The starting design is a 63-residue minibinder of three helices that lays its third helix against limonene-1,2-epoxide hydrolase from Gammaproteobacteria. All structures and binding outcomes described here come from computation, not measurement.

Target sequence: MSLDRSFFESYYATYNSEAPEALAAFYADDVLFTSAQGTSTGKEAILQTYGWLISQFEDRMTPDSILIDGNRAAIEITDVFTARADVADFMGVSLKKGEQLTLKLCGIYTVENQKITEATIYAR

Starting design: GLSFKEQERRASREFLKRVVGYDPEPDEEGLTFDKAIRIAKARGAPHEELLEFLAVWIAEIFF

The two are predicted to dock like this:
């Protein structure tokens, strides 16, 4: 089965549903994830970060552009975090329930056997 | 590419310069996202600008 947009549409729909177990099925057990912090191996690290983020925010990723070449993809992403509650001091900044933070990200993905095996994320 | 500390320093310097007109030395040791927010707040940065920079900080830590 060749990689197409529907894979990523399902992936981001699942990401946005706040369902960690369902999201876990999109990653290879030994997925490589590269960010500004470096590279991690294994989906547990990704899911741990995801779990913390959704405990603090509604986290909604929109794939603004999806480019696919074979089993690789480049995706431009708008990621909007909405505060779930008032927080007097969140990383030095006060938040009111419903306040939003917007991240502009670009992800480079490798997909094999309908699982993400590599993901590199850039903030833009 | 740049190390996390260098990316943090550059982003913090650009934020302070853009938002409150404070231009620390490019290689200023110890400039962090946390310090940049404290300096910006002390210099009267609008809340919206603090939120935008918080988004940068989250991106650098988690993505």

The third helix runs past the target's loop at Phe90 to Val93 and its strand at Glu99 to Leu103. Just beyond that helix, the binder's terminal Phe63 settles among hydrophobic target side chains. The other helices contribute at the margins. This design is the current lead until a variant surpasses it, and only edits that do so are carried forward.

The first edit, p.Leu54Phe, enlarges a third-helix leucine nestled against the target's Phe90, Met91, Val93 and Leu101. The variant is predicted to bind worse. No reliable pose emerges, so crowding by the rigid ring is only a plausible explanation.

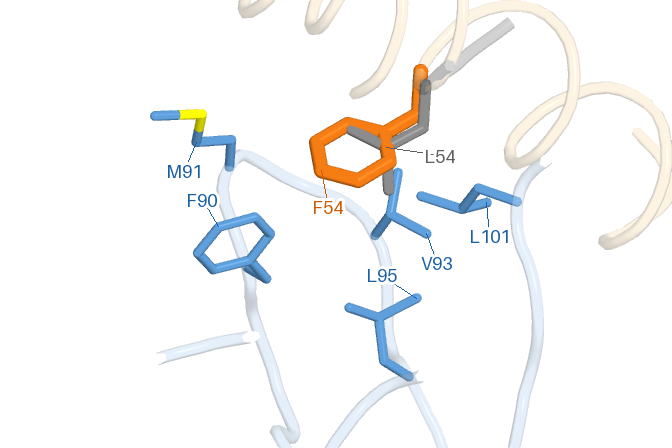
The edit p.Leu54Phe, with the old side chain in gray, the new in orange, and target residues including Phe90, Met91 and Leu101 in blue. Only one of the repeated predictions is pictured each time, with dashes for its possible hydrogen bonds; only those that persist from model to model count as bonds in the text.

In the first helix, p.Glu14Arg reverses the charge of a residue with no lasting target contact. The predicted effect is neutral. Arginine finds no steady partner either, probably because the position lies away from the interface.

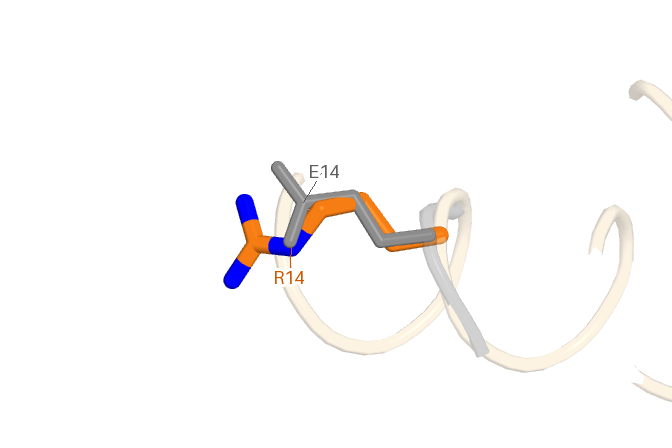
The edit p.Glu14Arg, with no target residue near enough to draw.

The edit p.Leu50Ala shortens a third-helix side chain that rests on target Val93. This variant is inferior by the score. It cannot be placed on the target with confidence, but alanine presumably lacks the reach to cover the valine.

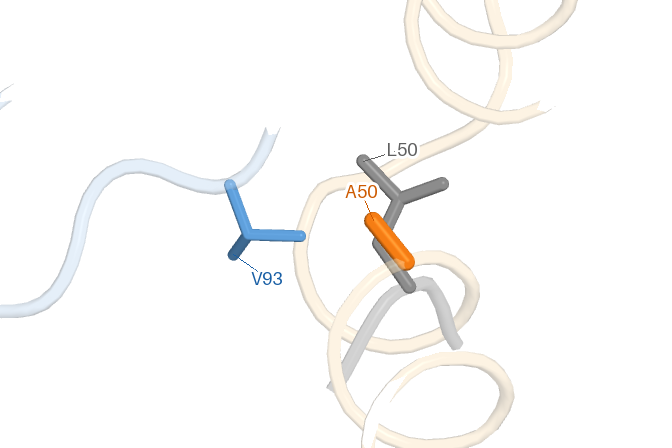
The edit p.Leu50Ala beside target Val93.

In the second helix, p.Lys41Gln replaces a lysine hydrogen-bonded to the backbone of target Gly92. Predicted binding is essentially unchanged. Glutamine makes the same bond, suggesting that a neutral donor serves as well as a charged one.

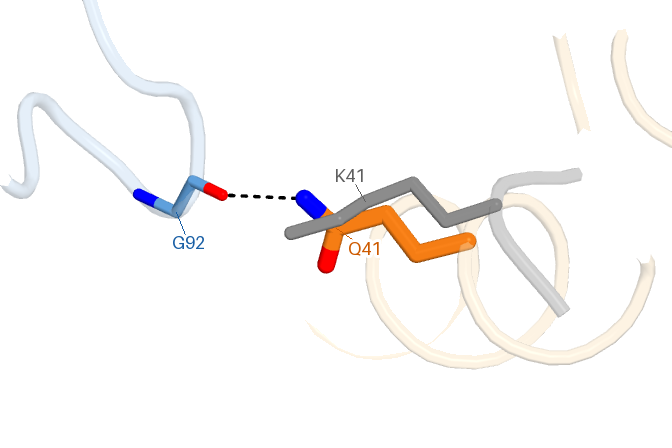
The edit p.Lys41Gln beside target Gly92.

The edit p.Leu51Gln puts an amide where a third-helix leucine meets target Leu101. The predicted effect is negative. Glutamine still touches Leu101 and hydrogen-bonds to target Glu99 and the Gln100 backbone, while binder Arg38 gains a salt bridge to target Asp89. However, binder Leu50 leaves target Val93, and the new polar contacts may not repay the loss of nonpolar packing.

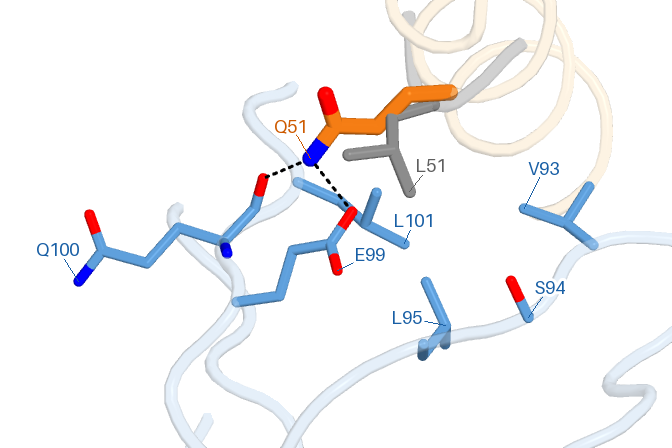
The edit p.Leu51Gln with target residues including Glu99, Gln100 and Leu101.

With p.Phe4Asn, the first helix exchanges a ring lying against target Gln37 for a small polar group. The variant is about level by the score. Asparagine only grazes target Ala36 and Gln37, so this peripheral packing appears dispensable.

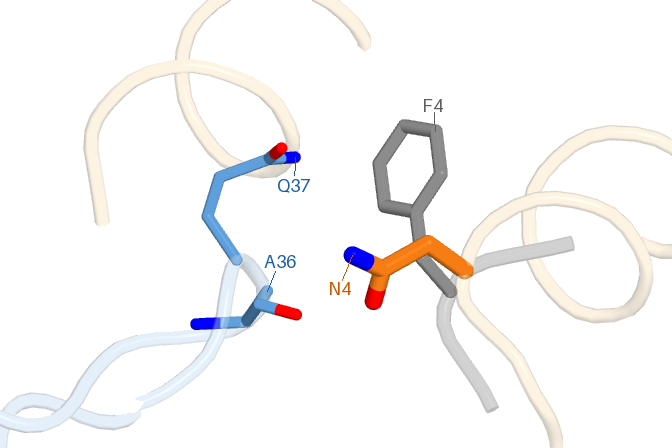
The edit p.Phe4Asn near target Ala36 and Gln37.

Early in the third helix, p.His47Leu replaces a histidine hydrogen-bonded to target Glu99. The variant is predicted to bind far worse. No dependable pose is obtained. Leucine's side chain cannot form that bond, which may account for part of the decline.

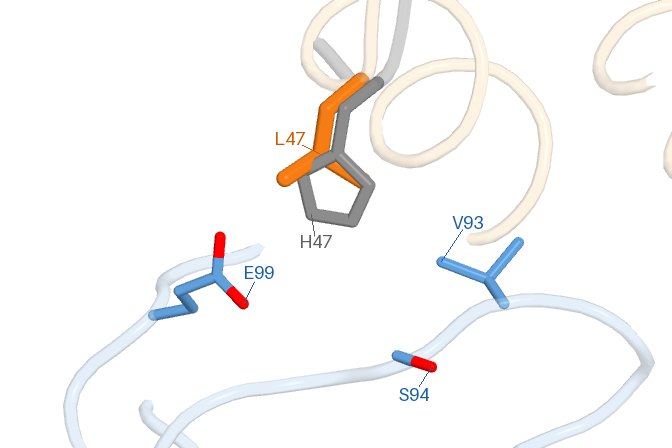
The edit p.His47Leu with target Val93, Ser94 and Glu99.

Near the other end of that helix, p.Glu60Gln neutralizes a residue whose backbone hydrogen-bonds to target Gln37. The predicted effect is negligible. The backbone bond persists, and the negative charge seems to matter little.

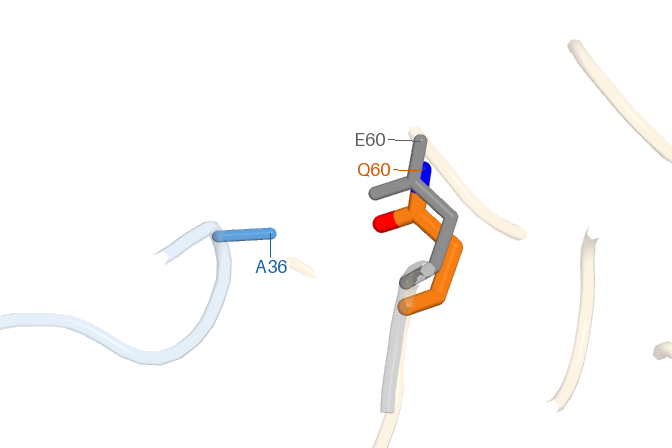
The edit p.Glu60Gln beside target Ala36.

The edit p.Leu54Thr substitutes a small polar residue for the leucine contacting target Phe90, Met91, Val93 and Leu101. The result is inferior by the score. Threonine retains only Phe90, which binder Ile58 now also touches. Since phenylalanine fares poorly too, this hydrophobic patch appears to prefer leucine's size and shape.

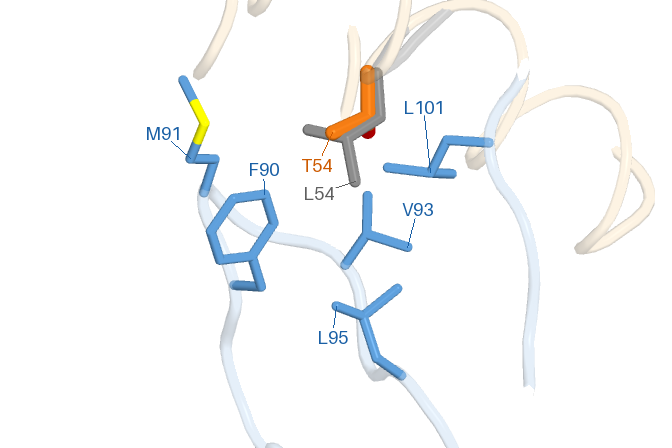
The edit p.Leu54Thr among target Phe90, Met91, Val93, Leu95 and Leu101.

Next along the helix, p.Ala55Val enlarges an alanine that touches target Leu103. The variant is predicted to bind about as well as the current lead. Valine reaches both Leu101 and Leu103 on the target, and binder Ile37 and Trp57 gain contacts too. The extra bulk seems tolerated, but the contacts do not explain why it brings no benefit.

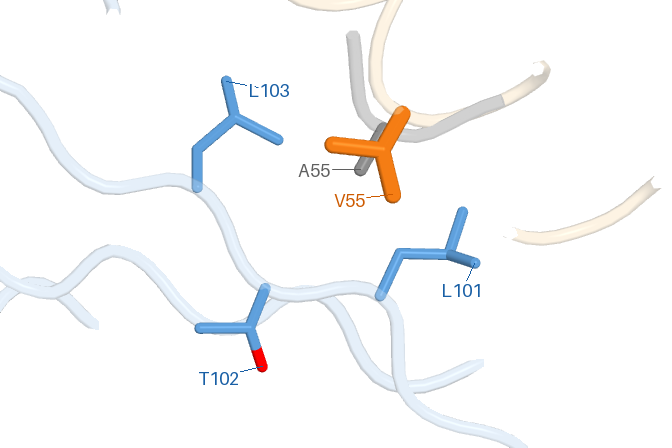
The edit p.Ala55Val against target Leu101, Thr102 and Leu103.

The edit p.Trp57Arg replaces a third-helix tryptophan lying on target Met91. The variant is predicted to bind better and becomes the current lead. Arginine keeps that packing and hydrogen-bonds to the Met91 backbone, while binder Ile61 and Phe62 also come against Met91. Arginine probably suits this loop because its nonpolar stem can cover a side chain while its tip reaches a carbonyl.

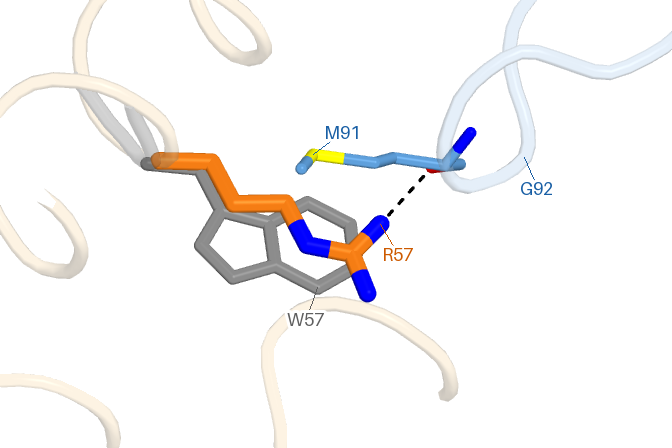
The edit p.Trp57Arg beside target Met91 and Gly92.

On this background, p.His47Arg puts a longer, charged residue in place of the histidine bonded to target Glu99. The predicted effect is strongly negative. Arginine forms a salt bridge with Glu99 and bonds to the target's Ser94 backbone, but binder Leu50 loses target Val93 and binder Arg57 loses its backbone partner. Together with the leucine variant, this suggests a need for a compact polar residue that leaves neighbouring contacts undisturbed.

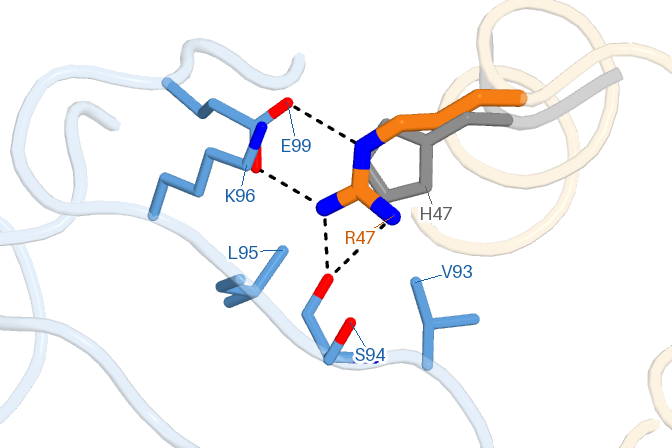
The edit p.His47Arg with target residues including Ser94 and Glu99.

The edit p.Ile61Met alters a third-helix residue that touches target Met91 and bonds through its backbone to target Gln37. Superior by the score, the variant becomes the current lead. Methionine stays against Met91, although the Gln37 bond disappears. The contacts do not explain the gain; an unbranched side chain may simply sit more easily in the helix.

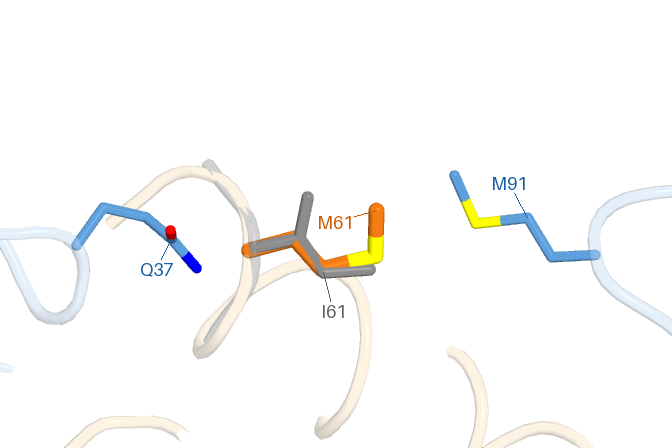
The edit p.Ile61Met with target Gln37 and Met91.

At the binder's terminus, p.Phe63His changes a ring surrounded by the target's Leu53, Met61, Phe81, Leu103, Leu105 and Ile121, in a residue that also forms a backbone-to-backbone bond with target Ala36. The variant is predicted to bind much worse. Histidine merely brushes target Phe33 and Ser35, and binder Arg57 loses its hydrogen bond. The polar ring is probably a poor match for so hydrophobic a pocket.

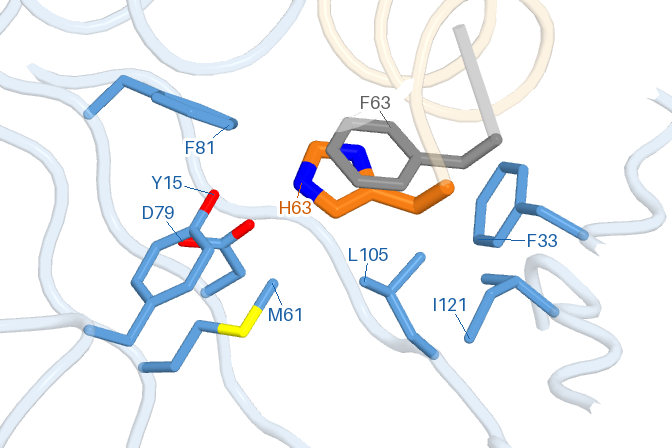
The edit p.Phe63His with target residues including Phe33, Phe81 and Ile121.

The edit p.Arg57Phe places an aromatic ring where arginine covers target Met91 and bonds to its backbone. The predicted effect is negative. Phenylalanine keeps the packing but, like the original tryptophan, makes no such bond, and binder Met61 loses contact with Met91. This supports the inference that arginine's hydrogen bond is useful.

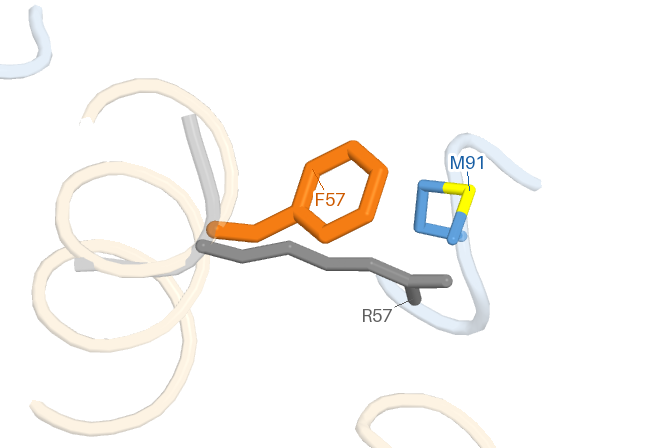
The edit p.Arg57Phe beside target Met91.

With p.Phe63Ile, a branched aliphatic group replaces the terminal ring in the target's hydrophobic pocket. The variant is far inferior by the score. Isoleucine bonds through its backbone to target Ser35 but retains only Leu105 and Ile121 of the pocket lining. Hydrophobicity without the ring's reach appears insufficient.

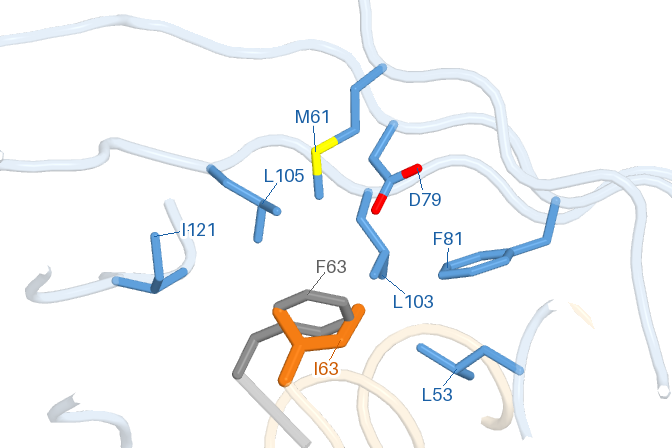
The edit p.Phe63Ile among target residues including Leu53, Phe81, Leu105 and Ile121.

The edit p.Ile58Met lengthens a third-helix side chain that, in the current lead, meets target Phe57 and Phe81. Predicted binding stays about the same. Methionine additionally reaches target Phe90 and Leu101, while binder Phe63 loses its bond to target Ala36. The wider packing may be offset by the cost of ordering a flexible chain.

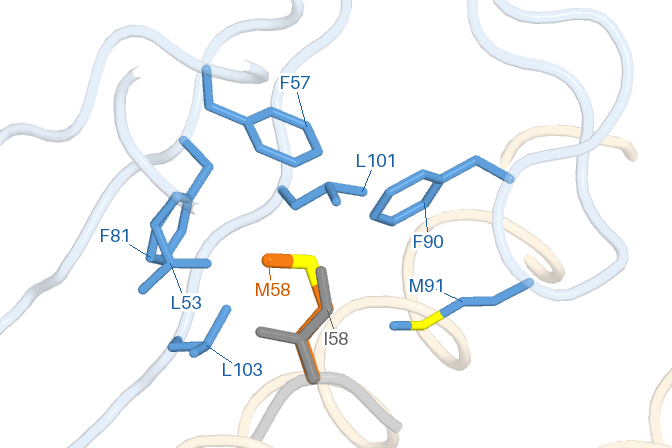
The edit p.Ile58Met with target residues including Phe57, Phe81, Phe90 and Leu101.

The edit p.Phe63Gln exchanges the ring held among target Leu53, Phe81 and their neighbours for an amide. The predicted effect is strongly negative. Glutamine lies against target Gln37 instead, and binder Phe62 loses target Thr49 and Trp52. Vacating the pocket seems to unsettle the end of the helix as well.

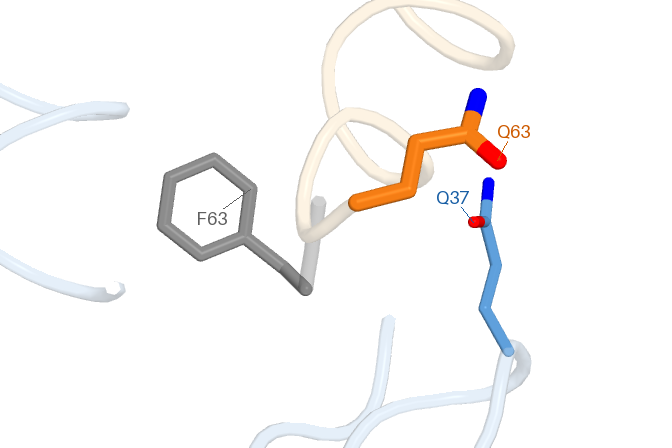
The edit p.Phe63Gln near target Gln37, with the old binder superimposed on the new pose.

The edit p.Glu60Leu gives a nonpolar side chain to the third-helix residue whose backbone bonds to target Gln37. The variant is predicted to bind better and becomes the current lead. Leucine rests on target Ala36, although both the Gln37 bond and the bond from binder Phe63 to Ala36 are lost. Because glutamine here is neutral in effect, albeit on an earlier background, hydrophobic contact is a likelier cause than charge removal.

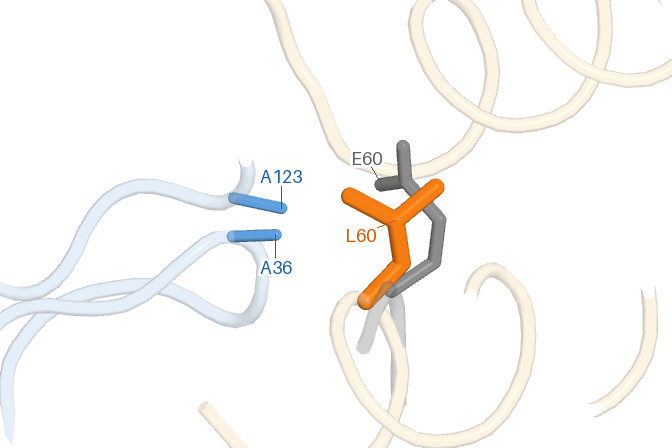
The edit p.Glu60Leu with target Ala36 and Ala123.

The best design overall carries p.Trp57Arg, p.Ile61Met and p.Glu60Leu. It is predicted to bind far better than the starting design, and its interface is modelled with confidence.

Final design: GLSFKEQERRASREFLKRVVGYDPEPDEEGLTFDKAIRIAKARGAPHEELLEFLAVRIALMFF

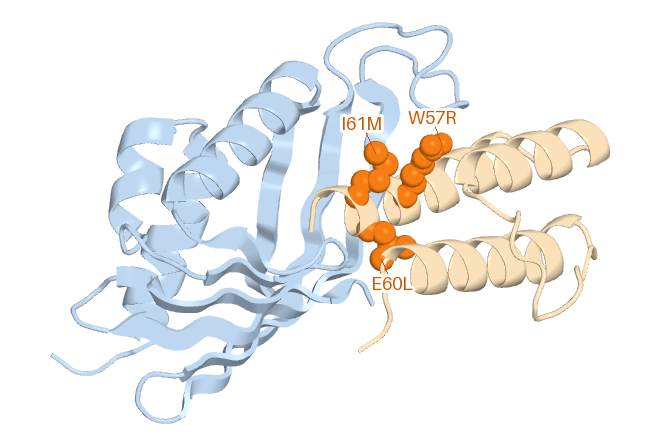
The final complex, with the target pale blue, the binder pale orange, and side chains that differ from the start as orange spheres.

Against this target, the predictions favor a largely hydrophobic helical face ending in a phenylalanine at position 63, which fills the pocket around target Phe81, Leu105 and Ile121. They favor leucines at binder positions 50, 51 and 54 over target Val93 and Leu101, leucine at 60 beside target Ala36, and methionine at 61 against target Met91. Binder position 58 accepts isoleucine or methionine, and 55 alanine or valine, while Phe62 adds packing that no edit tests. The preferred polar residues are His47, facing target Glu99, and Arg57, reaching the target's Met91 backbone. Binder positions 4, 14 and 41 tolerate the substitutions tried. The predictions disfavor smaller or polar residues at 63, leucine or arginine at 47, aromatic rings at 57, and resizing the central leucines or making them polar, even where new hydrogen bonds appear.